A phenylalanine ringed by mostly charged side chains marks this helical site on the target, a DUF2508 family protein from an unclassified Rhizobium. The binder is a 93-residue minibinder. All structures and binding effects here are computed predictions, so they may be mistaken.

Target: MNDRSQQAFRPIKRTKNQRSQKKDLRFAETRVDKITQQLACQMAVIGEHRVNCFSAQSDNALLARIYDRRRRAMDYLLRIQAFR

Starting binder: SPLEEAKEDFMLAMMENGVSFDDAEDMFEALLRILRRDPRAGRRAARALRRYDRGRMSAEEFLRVIYEVLRKYDPELAEIARQALEAARAAAQ

Predicted starting complex, target first:
């Protein structure tokens, strides 16, 4: 979607729309940051388990879910940033 | 906390399907009230969110459950969920 088509949608003057867009962006940014921290924490947990010669399927399943959650959050963030 | 995590998961699920932050937040609070009053309905919504987040439920199926759970208790929020459901159906074509 290019910038020319975005000018036809709605005026930016309404405070509710501006506040809603700020909340959406802040939520998306914070969500990506929190999930990125969760990813780093899970990688550290897996590293500790390897040092202690433990390996668990639940470790890898959780890591995969955290990657998927981060991807969805990032996709959402990128979509709302593209409409700015 | 498990509650905060559930809220953030719900918020993303609704917002990525076109629901505003404020409406999604209102929906989550309504669902918490429903969970206390009608635990079967509240648990149905919670299970649907988990399945949706894990890729085992489509956006259409998830939004239909949220609509059906809200419909009896908060018709205005249910209408917002219905609109998101119709948008998800159109996107799936």
């Amino acid at each position: 979607m290019n910038d020319r088509s975005q000018q036809a949608f709605r005026p930016i003057k309404r405070t509710k729309n501006q506040r809603s867009q700020k909340k959406d962006l802040r939520f998306a940014e914070t969500r990506v940051d929190k999930i990125t921290q969760q990813l780093a924490c899970q990688m550290a947990v897996i590293g500790e388990h390897r040092v202690n010669c433990f390996s668990a399927q639940s470790d890898n399943a959780l890591l995969a879910r955290i990657y998927d959650r981060r991807r969805r959050a990032m996709d959402y963030l990128l979509r709302i940033q593209a409409f700015r | 906390s498990p509650l905060e995590e559930a809220k953030e998961d719900f918020m993303l699920a609704m917002m990525e399907n076109g629901v505003s932050f404020d409406d999604a937040e209102d929906m989550f609070e309504a669902l918490l009230r429903i969970l206390r009053r009608d635990p079967r309905a509240g648990r149905r919504a919670a299970r649907a969110l988990r399945r949706y987040d894990r890729g085992r439920m489509s956006a259409e199926e998830f939004l239909r459950v949220i609509y059906e759970v809200l419909r009896k208790y908060d018709p205005e929020l249910a209408e917002i969920a219905r609109q998101a459901l119709e948008a998800a159906r159109a996107a799936a074509q």

That phenylalanine is the target's F27. The binder's first helix lays M11, L12 and M15 against it, and the second adds F21. Around them, acidic binder residues meet the target's arginines and lysines. Each design applies swaps to the template, meaning the best binder so far.

The first design swaps E to T at position 8 and M to A at position 11, and ranks far lower than the template. E8 pairs with the target's R31 and K34, and M11 rests on F27. The variant has no reliable placement, so neither swap can be singled out.

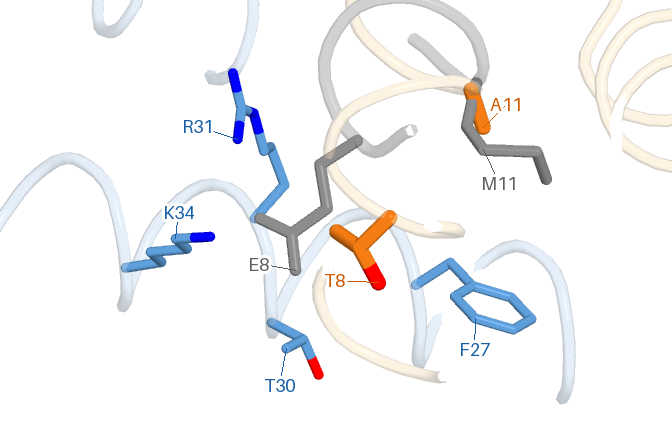
E to T at position 8 and M to A at 11 near target F27, R31 and K34, with old side chains gray, new ones orange and target residues blue. Here and below, any dashes link polar atoms that lie close in one sampled model; the description keeps to bonds found in a majority of the models.

With E to N at position 8 and F to W at position 21, the design underperforms badly in silico. The template's F21 lies against target K23 and F27 and makes a backbone hydrogen bond with D24. A larger ring may crowd that spot, but the binder's placement is uncertain and position 8 changes too.

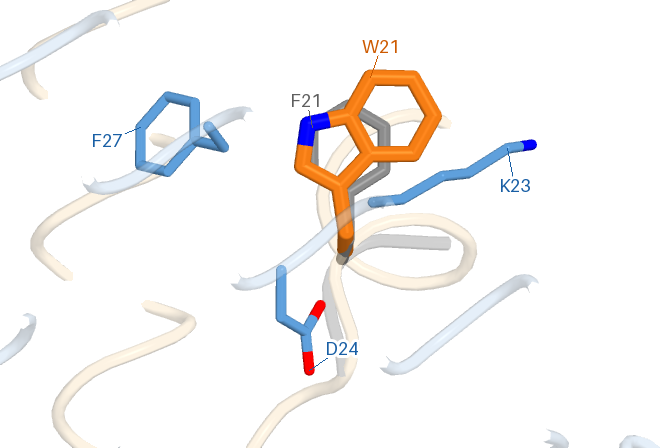
F to W at position 21, with target K23, D24 and F27.

A lone swap, M to G at position 15, ranks far lower. M15 spans the target's D24, F27 and Y76, and without it no dependable complex is predicted. Glycine probably leaves a gap between the aromatic rings, and may also loosen the helix.

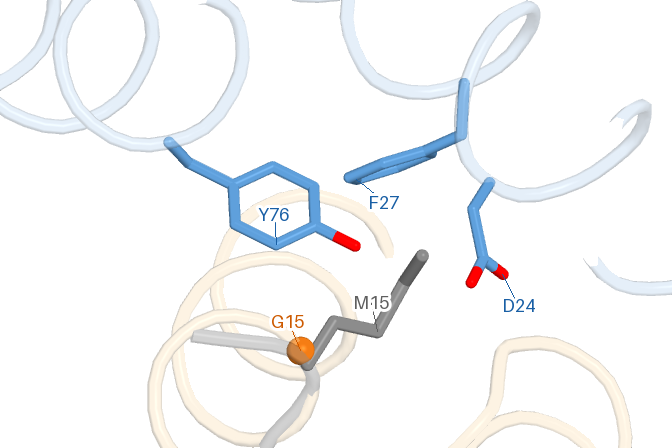
M to G at position 15, overlaid on the template's pose by target D24, F27 and Y76.

Swapping A to F at position 13 and Y to K at position 52 ranks lower. Both original residues only graze the target's R72. F13 now leans on it and K52 has no lasting contact, while the binder's L12 and E16 lose their hold on that arginine. New contacts, from E8 to target F27 and D53 to target R69, apparently do not compensate.

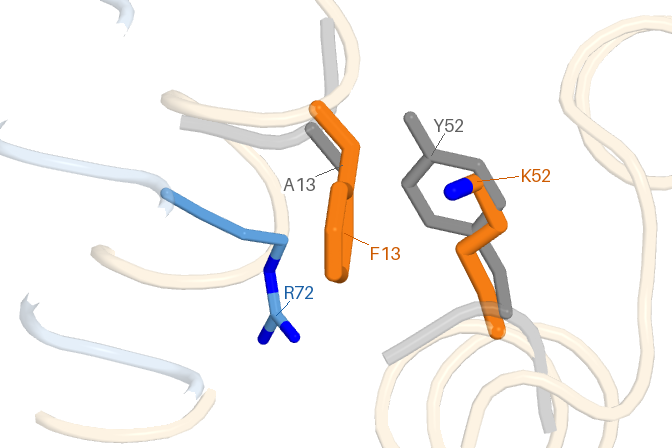
A to F at position 13 and Y to K at 52, with target R72.

A design with A to G at position 13 and F to Y at position 21 outperforms the template in silico and replaces it. G13 still just brushes target R72, and Y21 repeats the phenylalanine's contacts with K23, F27 and D24. The contacts do not explain the gain or assign it to either swap.

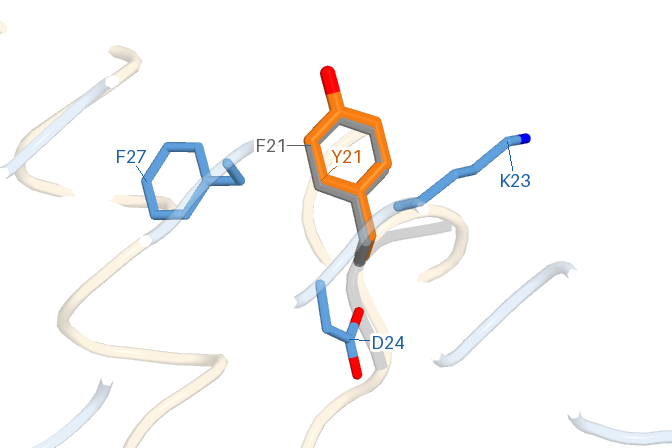
F to Y at position 21, with target K23, D24 and F27.

D to A at position 53, together with A to E at position 90, ranks much lower. The binder's D53 reaches from the third helix to form a salt bridge with target R72, whereas alanine only skims R69 and R72. Position 90 stays off the interface, so the lost charge pair is the likelier cause, though it is not isolated.

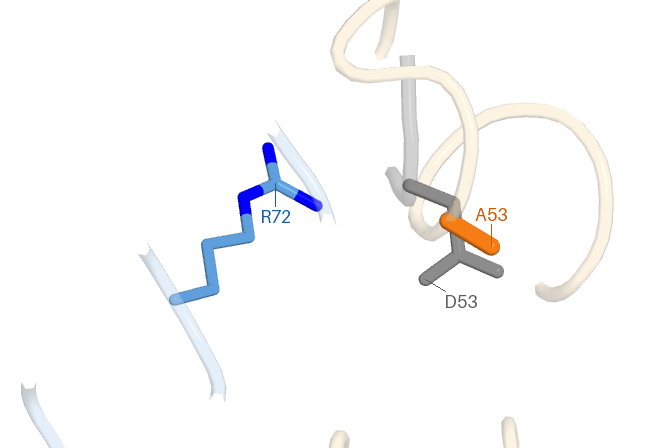
D to A at position 53, with target R72.

The design carrying L to W at position 12 and Y to I at position 21 underperforms in silico. W12 keeps the leucine's contacts with target F27, R31, A73 and Y76 but loses R72, and I21 lacks the backbone bond to D24. The binder shifts, perhaps to fit the bulky ring. Its E25 gains target K23, but E8, M15 and E16 let go of R31, D24 and R79 respectively.

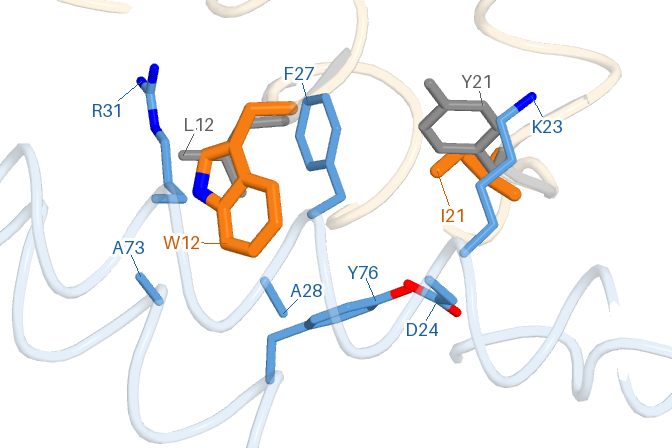
L to W at position 12 and Y to I at 21, with the template overlaid on the new pose near target K23, F27, A73 and Y76.

At the same sites, L to N at position 12 and Y to E at position 21 rank far lower. Both original side chains cover the target's F27, and the variant finds no convincing pose. Polar replacements are probably poor partners for that ring.

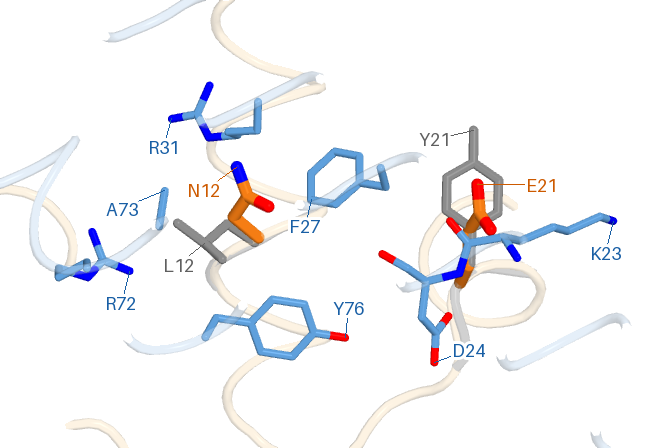
L to N at position 12 and Y to E at 21, overlaid on the template's pose by target K23, F27 and Y76.

M to E at position 15 with A to W at position 91 also underperforms by a wide margin in silico. A91 has no regular target contact, and the variant cannot be placed with confidence. Suspicion falls on E15, which would put a negative charge beside target D24 and between F27 and Y76.

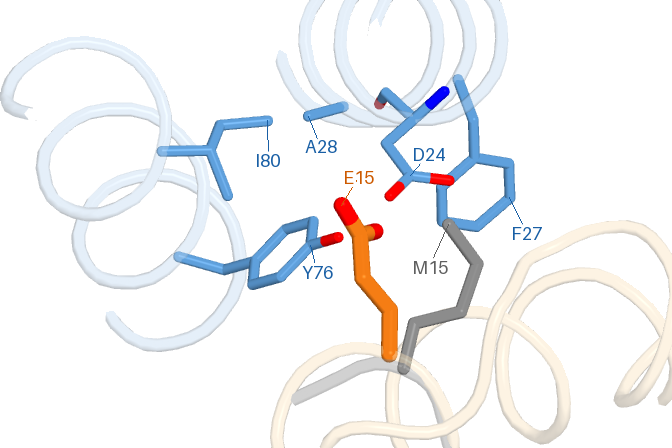
M to E at position 15, overlaid on the template's pose by target D24, F27 and Y76.

Swapping S to D at position 20 and A to W at position 90 ranks higher, and both swaps enter the template. In the loop after the first helix, the binder's serine only grazes the target's S20 and D24, whereas aspartate hydrogen-bonds to the target's S20. That bond plausibly helps, although a contribution from W90, away from the target, cannot be excluded.

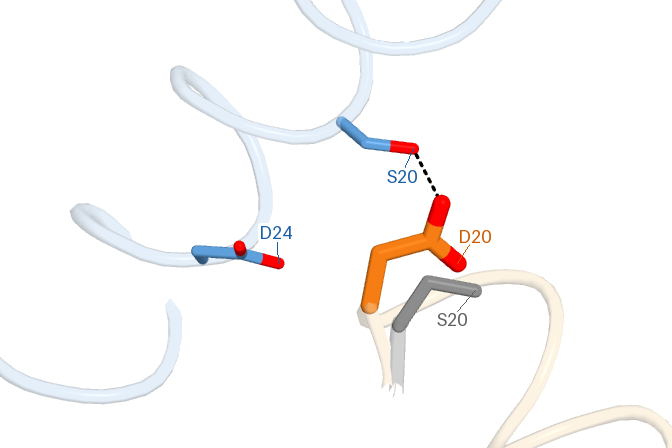
S to D at binder position 20, with target S20 and D24.

E to Q at position 8 plus L to K at position 12 ranks far below this template. Glutamine gives up the charge that pairs with target R31 and K34. Lysine would bring a positive charge next to R72, where leucine nestles among F27, A73 and Y76. That mismatch may be why no trustworthy pose emerges.

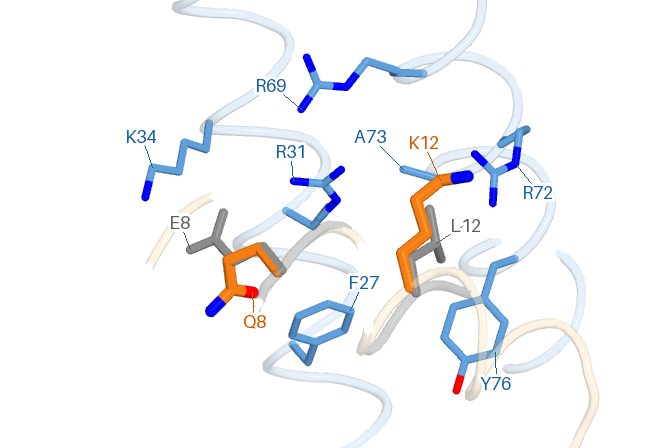
E to Q at position 8 and L to K at 12, overlaid on the template's pose by target F27, R31, K34 and R72.

With E to L at position 16 and D to W at position 22, the design underperforms heavily in silico. The original acids pair with target R72 and K23 respectively. L16 rests on R72 and Y76 and keeps the backbone bond to R79, while W22 spreads over R19, S20 and K23. The binder's E8 gains F27 and its L12 loses R72. Nonpolar contact seems a poor substitute for these salt bridges.

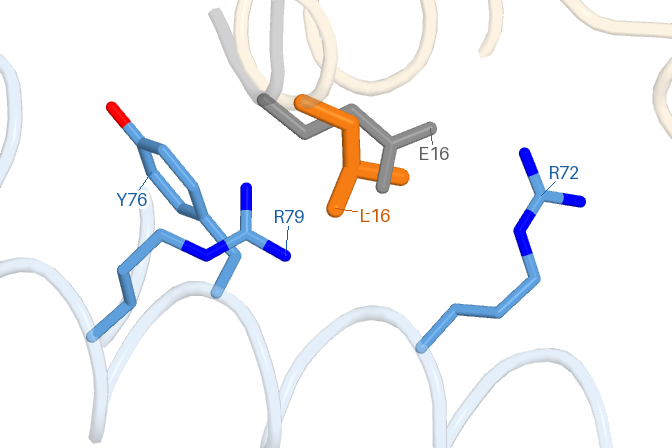
E to L at position 16, with target R72, Y76 and R79.

E to R at position 8 and L to E at position 12 together rank much lower, with no credible complex. Arginine would face the like charges of the target's R31 and K34, and glutamate would sit on the nonpolar patch that leucine covers. Either could be responsible.

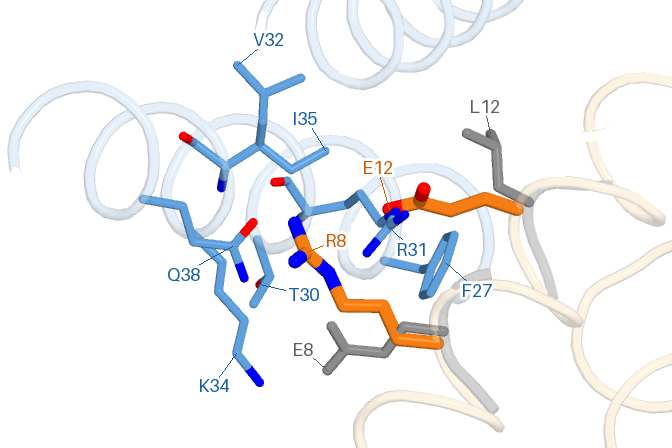
E to R at position 8 and L to E at 12, overlaid on the template's pose by target F27, R31 and K34.

Pairing E to R at position 8 with M to D at position 11 likewise underperforms sharply in silico. Besides the possible repulsion at position 8, a short acid replaces the methionine lying on target F27. The binder's position is unresolved, so both explanations remain inferences.

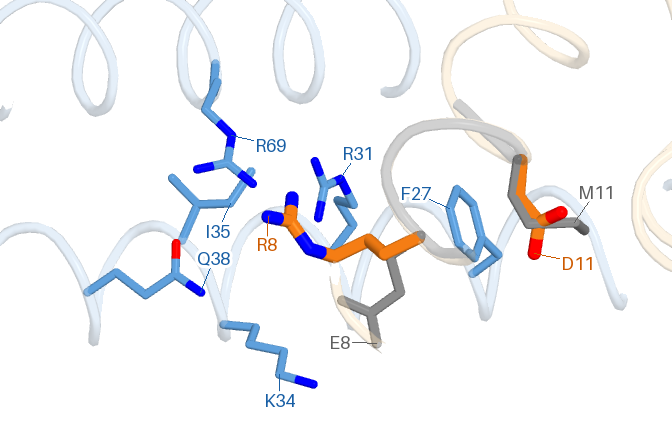
E to R at position 8 and M to D at 11, overlaid on the template's pose by target F27, R31 and K34.

The design with Y to H at position 21 and D to Q at position 22 ranks far lower. Histidine offers a smaller, more polar ring to target K23 and F27, and glutamine cannot form the aspartate's salt bridge with K23. No firm pose is found, perhaps because the second helix loses its footing.

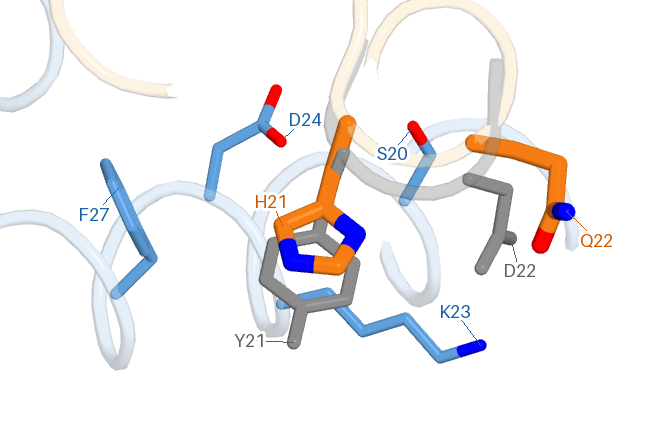
Y to H at position 21 and D to Q at 22, with target K23, D24 and F27.

E to A at position 8, on its own, outperforms the template in silico and is kept. The salt bridges from E8 to target R31 and K34 disappear, but alanine tucks against R31 and the binder's E5 takes over pairing with it. The glutamate is therefore dispensable in these models, and its loss alone is unlikely to explain the earlier declines.

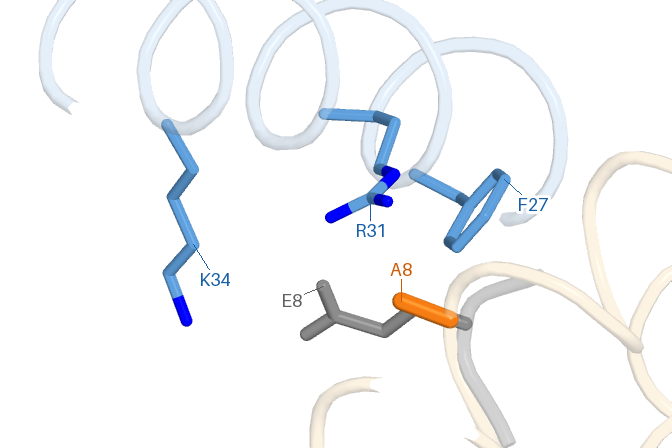
E to A at position 8, with target F27, R31 and K34.

This design is the best overall and ranks far higher than the start, with a confidently predicted interface. It carries A8, G13, D20, Y21 and W90.

Final binder: SPLEEAKADFMLGMMENGVDYDDAEDMFEALLRILRRDPRAGRRAARALRRYDRGRMSAEEFLRVIYEVLRKYDPELAEIARQALEAARWAAQ

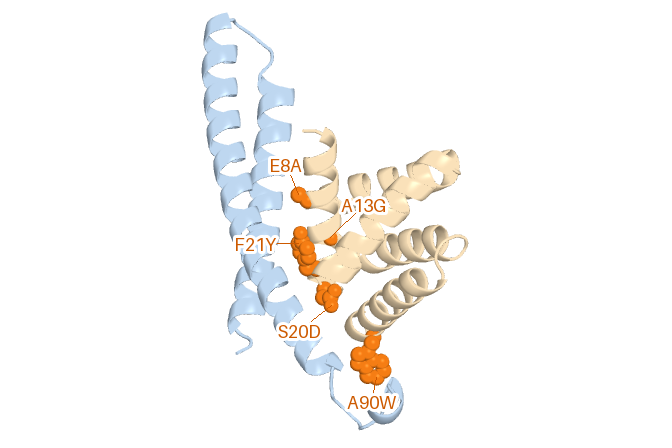
The final complex, with the target pale blue, the binder pale orange and side chains that differ from the start as orange spheres.

The predictions favor a nonpolar cover over the target's F27 and Y76, built from binder M11, L12 and M15, with tyrosine or phenylalanine at position 21. Every design that puts a polar, charged or very small residue at 11, 12 or 15 ranks far lower, though only position 15 is tested alone. Tryptophan at 12 or 21 also appears only in lower-ranked designs.

Around this core, the models favor acids: binder E5 and D9 for target R31, D9 for R69, E16 and D53 for R72, and D22 for K23, with binder D20 hydrogen-bonding to the target's S20. Position 8 does best as alanine, and position 13 appears to suit a small residue. The predictions argue against charge in the core, arginine facing the target's R31 and K34, and trading the salt bridges to R72 and K23 for nonpolar contact.